Substitutions in a nanobody modelled against Aminobacterium colombiense acylphosphatase

A tryptophan on a β-strand is the most distinctive residue of the site examined here on acylphosphatase from Aminobacterium colombiense. A proline-containing loop follows it, and a helix and a lysine-bearing strand lie nearby. The binder was a 116-residue nanobody (VHH). All structures were predicted, and each effect came from comparing modelled interfaces, with nothing measured experimentally.

Target sequence: MKKQVRVLITGHVQGIGFRTSVRRAARRLHVTGWVKNNIDGSVEALFQGELTDVNSLLEWCEKGPFLSCVENVESIWQPLLKEFEDFSIHFE

Starting nanobody: QVQLVESGGGLVQPGGRLRLSCAASGFTFGIQLVQWYRQSPGTERELVAAIEIGSGETDYGDSVKGRFTISRDNAKTTVYLEMNSLKPEDTATYYCSAIQRHKEYWGRGTQVTVSS

Residues are numbered sequentially along each chain, without an antibody numbering scheme. Initially, the nanobody's framework residues Y37, R45 and W106 lay against target M1, and Y37 also hydrogen-bonded to K3. Its L33, L47, A50 and D59 covered the target's W77–L81 stretch, while CDR3 met K3, N55 and W77. Each trial modified the current lead, at first the starting design, and was compared with it.

Trial 1 made the substitution D59S in CDR2, where the aspartate had rested against target P79 and L81. The variant ranked higher and became the current lead. Serine only grazed those residues, so the benefit probably came from removing a charge beside a nonpolar patch.

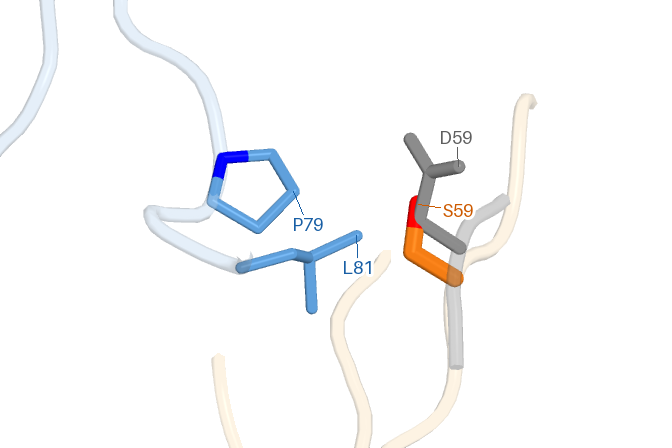
D59S beside target P79 and L81, with the old side chain in gray, the new one in orange and target residues in blue. Here and below, any dashes link polar atoms that lie close in one sampled model; a bond that most other predictions lack is treated as absent in the text.

Trial 2 introduced I99F in CDR3, replacing an isoleucine that packed against target W77. Computed binding went up, and the substitution was carried forward. Phenylalanine kept that contact and also reached target K3 and L51. Its broad ring appeared to fill more of the space among the indole, the leucine and the lysine's aliphatic stem.

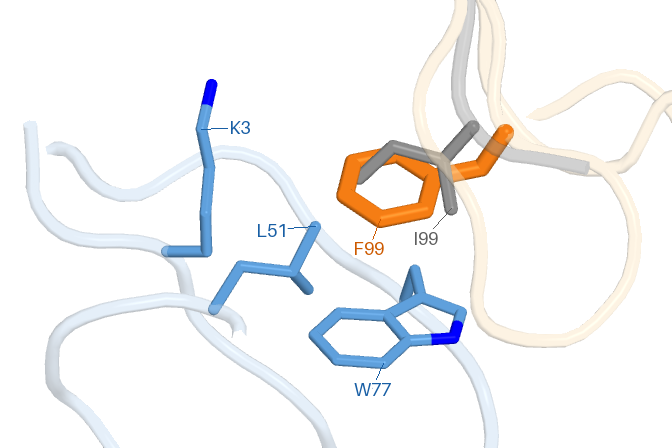
I99F with target K3, L51 and W77.

In trial 3, F99P exchanged that ring, which touched target K3, L51 and W77, for proline. The design ranked far lower. Proline reached only W77, and hydrogen bonds shifted: nanobody Y37, R101 and H102 lost theirs to target K3, W77 and N55, respectively, while Q32 gained bonds to the S75 and W77 backbone and R101 to N55. The short, constrained residue probably both removed packing and reshaped CDR3.

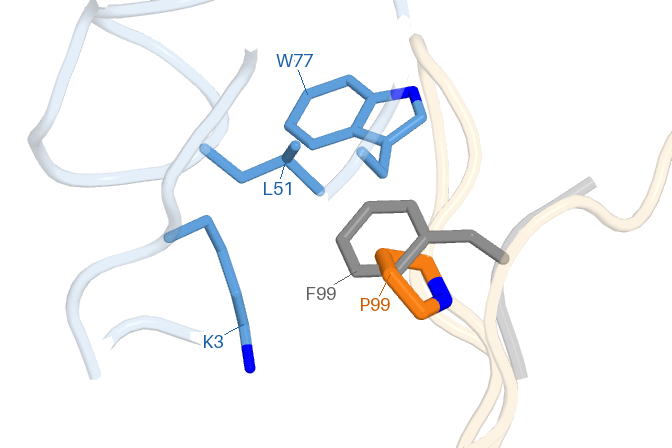
F99P with target K3, L51 and W77.

Trial 4 tested H102F in CDR3. The histidine had packed against and hydrogen-bonded to target W77, while its backbone bonded to N55. Computed binding fell sharply, and the model could not place the nanobody reliably. Phenylalanine lacks histidine's ring nitrogens, so this position may need a side chain capable of polar interactions.

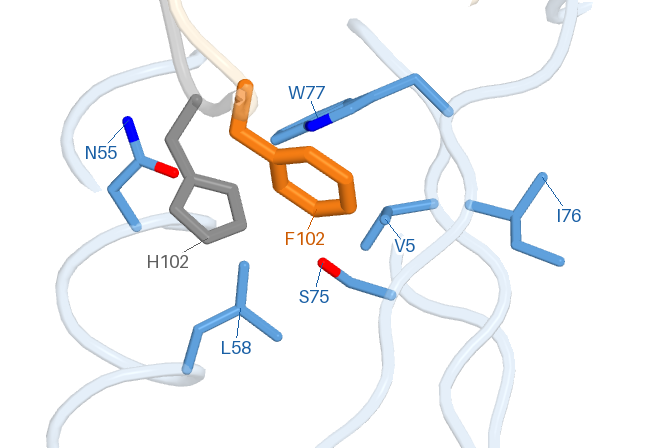
H102F laid onto the earlier design's pose, with target residues including N55, L58 and W77.

Trial 5 placed leucine where phenylalanine met target K3, L51 and W77 (F99L). This variant was predicted to bind worse. Leucine retained only W77, suggesting that hydrophobicity without the ring's reach was insufficient. Elsewhere, nanobody H102 shifted from target W77 toward N55, L47 left P79, and Q32 gained a hydrogen bond to the W77 backbone.

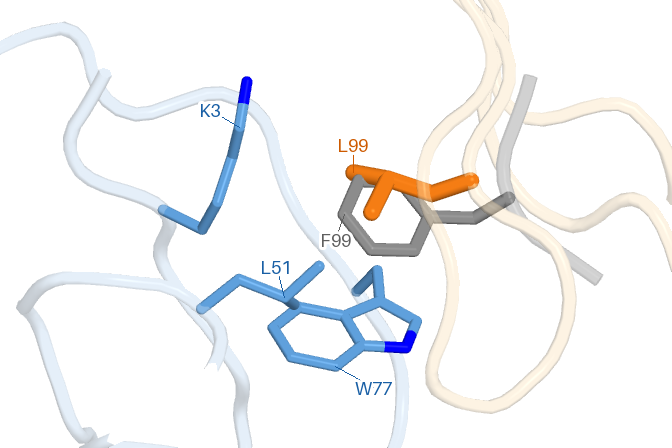
F99L with target K3, L51 and W77.

Trial 6 made Q32R in CDR1, whose glutamine had only brushed target S75 and W77. The ranking was essentially unchanged, and glutamine was retained. Arginine packed against target I76, but nanobody F99 lost contact with L51, and the two changes may have offset each other.

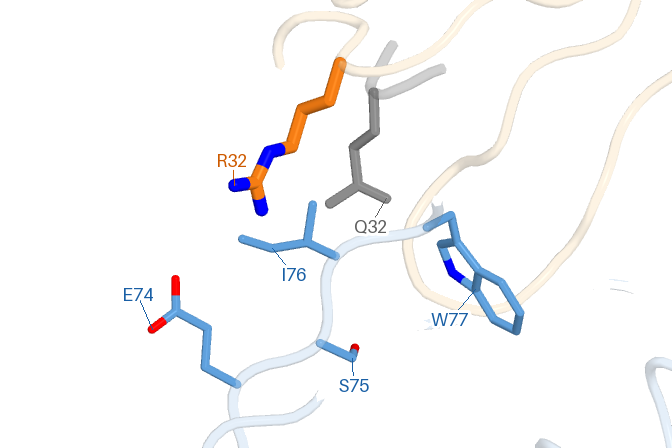
Q32R with target E74, S75, I76 and W77.

Trial 7 introduced E104I, replacing a CDR3 glutamate that lay against target K3 and formed a salt bridge with it. The variant ranked much lower and had no dependable docked arrangement. Isoleucine cannot balance the lysine's charge, which suggested that the ion pair helped position the nanobody.

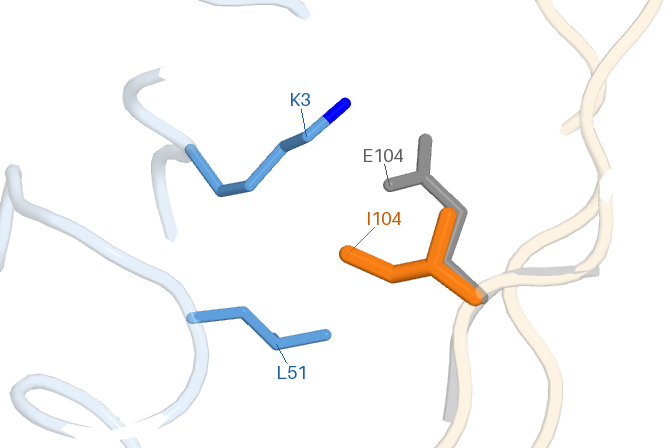
E104I laid onto the earlier design's pose, with target K3 and L51.

In trial 8, F99Y added a hydroxyl to the ring that contacted target K3, L51 and W77. Computed binding went down steeply. Tyrosine packed only against W77, and nanobody Y37 lost its hydrogen bond to K3. The hydroxyl was probably hard to accommodate in this snug, largely nonpolar space.

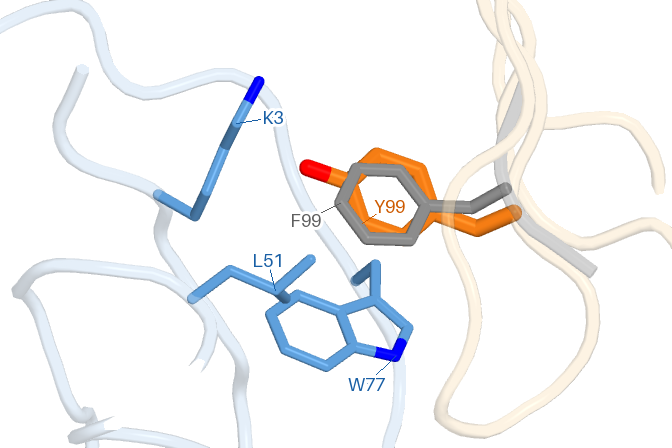
F99Y with target K3, L51 and W77.

Trial 9 tested R101H at a CDR3 residue whose backbone hydrogen-bonded to target W77. Predicted binding stayed about level, and the current lead stood. Histidine made no persistent target contact, so neither the arginine side chain nor that bond appeared essential.

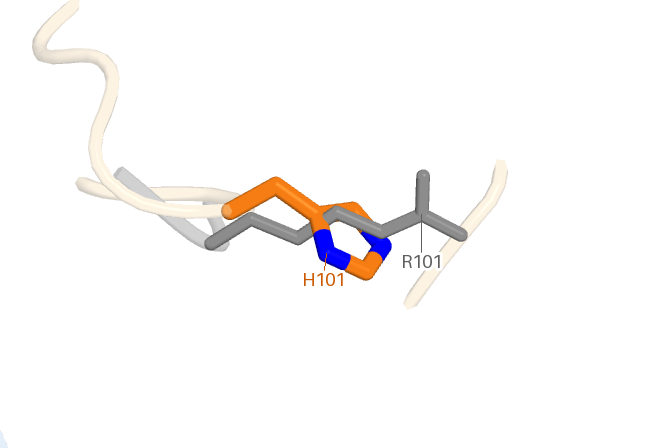
R101H, with no target residue close enough to be drawn.

Trial 10, F99E, put a carboxylate in place of the ring lying against target K3, L51 and W77. The design was predicted to bind far worse, and its placement became uncertain. Although K3 offered a positive charge, any attraction was probably outweighed by lost packing and the cost of burying an acid.

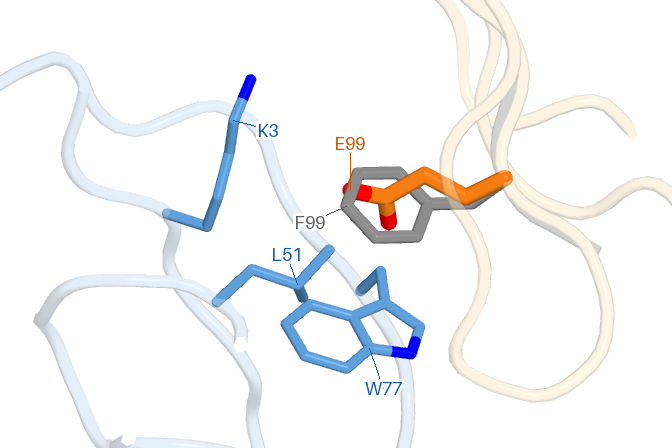
F99E laid onto the earlier design's pose, with target K3, L51 and W77.

Trial 11 made A50S in CDR2, where alanine sat against target P79. The variant ranked lower. Serine still touched P79, so the contacts alone did not explain the decline, although a hydroxyl may be poorly satisfied against a proline ring.

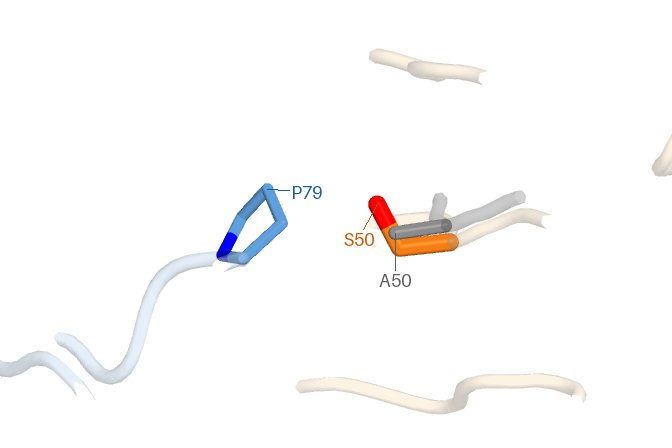
A50S with target P79.

Trial 12 combined S59L and H102Y. The serine had skimmed target P79 and L81, and the histidine had engaged N55 and W77. Computed binding dropped greatly, with no reliable model of the complex. The result resembled that of H102F, hinting that a six-membered aromatic ring fitted poorly there, but the two substitutions could not be separated.

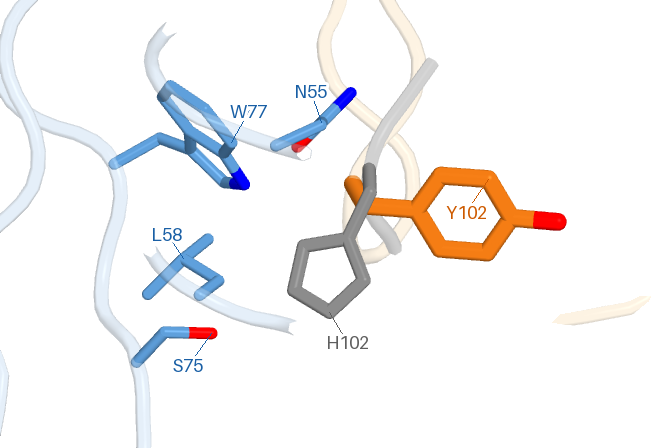
H102Y laid onto the earlier design's pose, with target N55, L58, S75 and W77.

Trial 13 introduced L33W in CDR1, where leucine packed against target W77, Q78 and P79. It ranked about the same and was not adopted. Tryptophan kept Q78 and P79 but lost W77, while nanobody Q32, Q35 and H102 gained contacts with target I76, P79 and L58, respectively. The extra bulk seemed to redistribute packing without improving it.

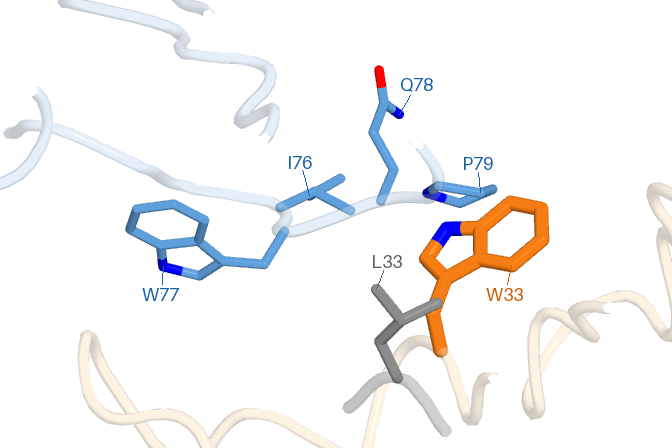
L33W with target I76, W77, Q78 and P79.

Trial 14 paired S59M, at the serine bordering target P79 and L81, with F99T, at the ring touching K3, L51 and W77. The pair ranked far below the current lead, and the binding orientation was unresolved. Loss of the phenylalanine was a plausible cause given the earlier trials, although methionine may also have contributed.

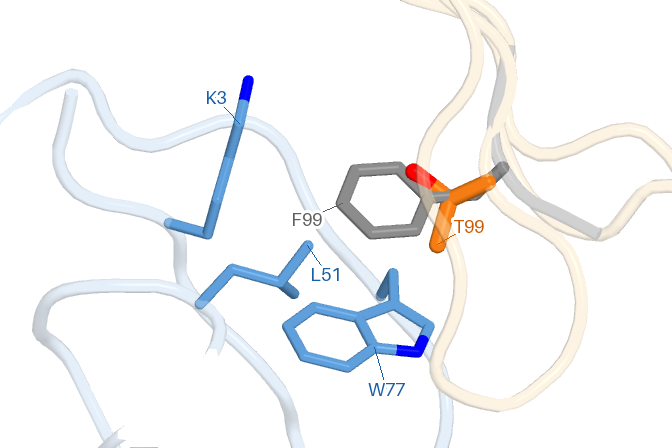
F99T with target K3, L51 and W77.

Trial 15 tested S59T alone, at the same serine lightly touching target P79 and L81. Computed binding hardly moved, and serine was kept. Threonine packed against both residues, as aspartate once had, supporting the inference that losing the charge mattered more than the extent of contact.

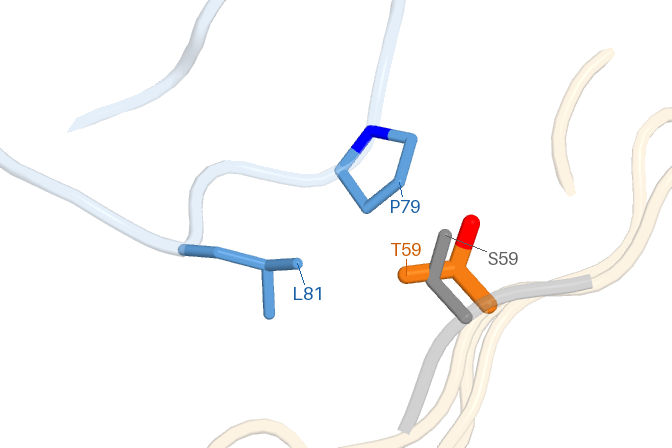
S59T with target P79 and L81.

Trial 16 combined E52Q in CDR2 with H102R. The glutamate had made only marginal contact with target Q78 and P79, and the histidine had engaged N55 and W77. This design was predicted to bind better and became the current lead. Q52 hydrogen-bonded to the W77 backbone, using an amide donor that glutamate lacks. R102 left W77 but kept the backbone bond to N55, packed along N55 and L58, and formed a salt bridge with E62 on the target helix. Either substitution, or both, could have produced the gain.

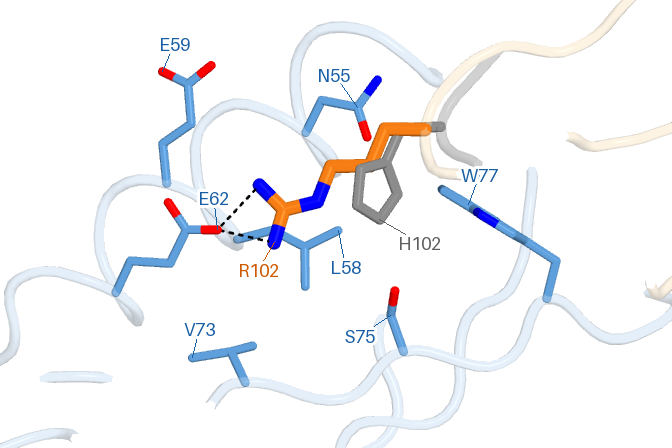
H102R with target residues including N55, L58, E62 and W77.

Trial 17 made L33H, replacing the leucine that covered target W77, Q78 and P79. Computed binding went down markedly. Histidine kept those contacts and added a hydrogen bond to the W77 backbone, so the contacts did not account for the result. Burying a more polar ring may have cost more than the bond returned.

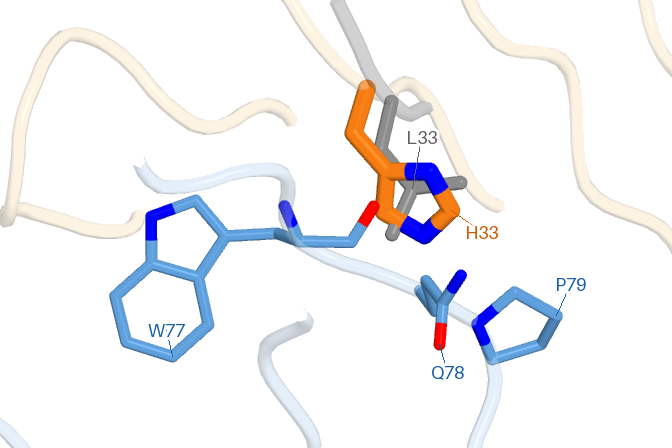
L33H with target W77, Q78 and P79.

The best design overall was that of trial 16, carrying E52Q, D59S, I99F and H102R. It ranked far higher than the starting nanobody, and its interface was predicted with confidence.

Final nanobody: QVQLVESGGGLVQPGGRLRLSCAASGFTFGIQLVQWYRQSPGTERELVAAIQIGSGETSYGDSVKGRFTISRDNAKTTVYLEMNSLKPEDTATYYCSAFQRRKEYWGRGTQVTVSS

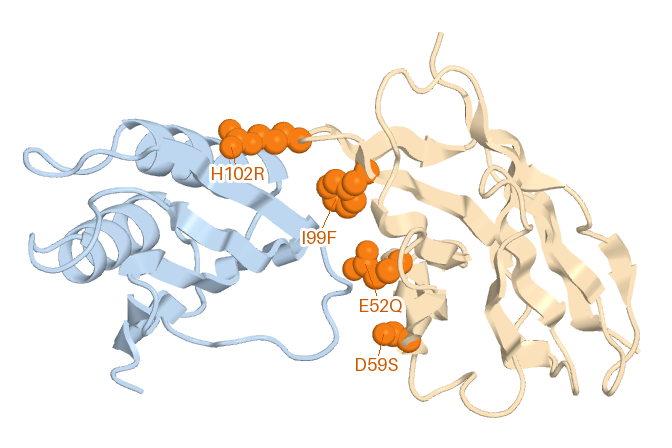
The final complex, with the target in pale blue, the nanobody in pale orange and side chains that differ from the start as orange spheres.

Taken together, the predictions favored a binder that packed nonpolar groups around target W77 and P79 and placed complementary charges beside them. Nanobody position 99 was best served by phenylalanine, which lay against target K3 and W77 in the final model, and position 104 by glutamate paired with K3. Along the target's W77–P79 stretch, the models favored leucine or tryptophan at nanobody position 33 and alanine at 50, with a small, uncharged residue at 59. Glutamine at 52 and arginine at 102, reaching the target's W77 backbone and E62, were favored as a pair. The framework contacts with target M1, K3 and P79 persisted but were never varied. The predictions argued against smaller, charged or hydroxyl-bearing replacements at nanobody position 99, phenylalanine at 102, isoleucine at 104, histidine at 33, serine at 50 and aspartate at 59.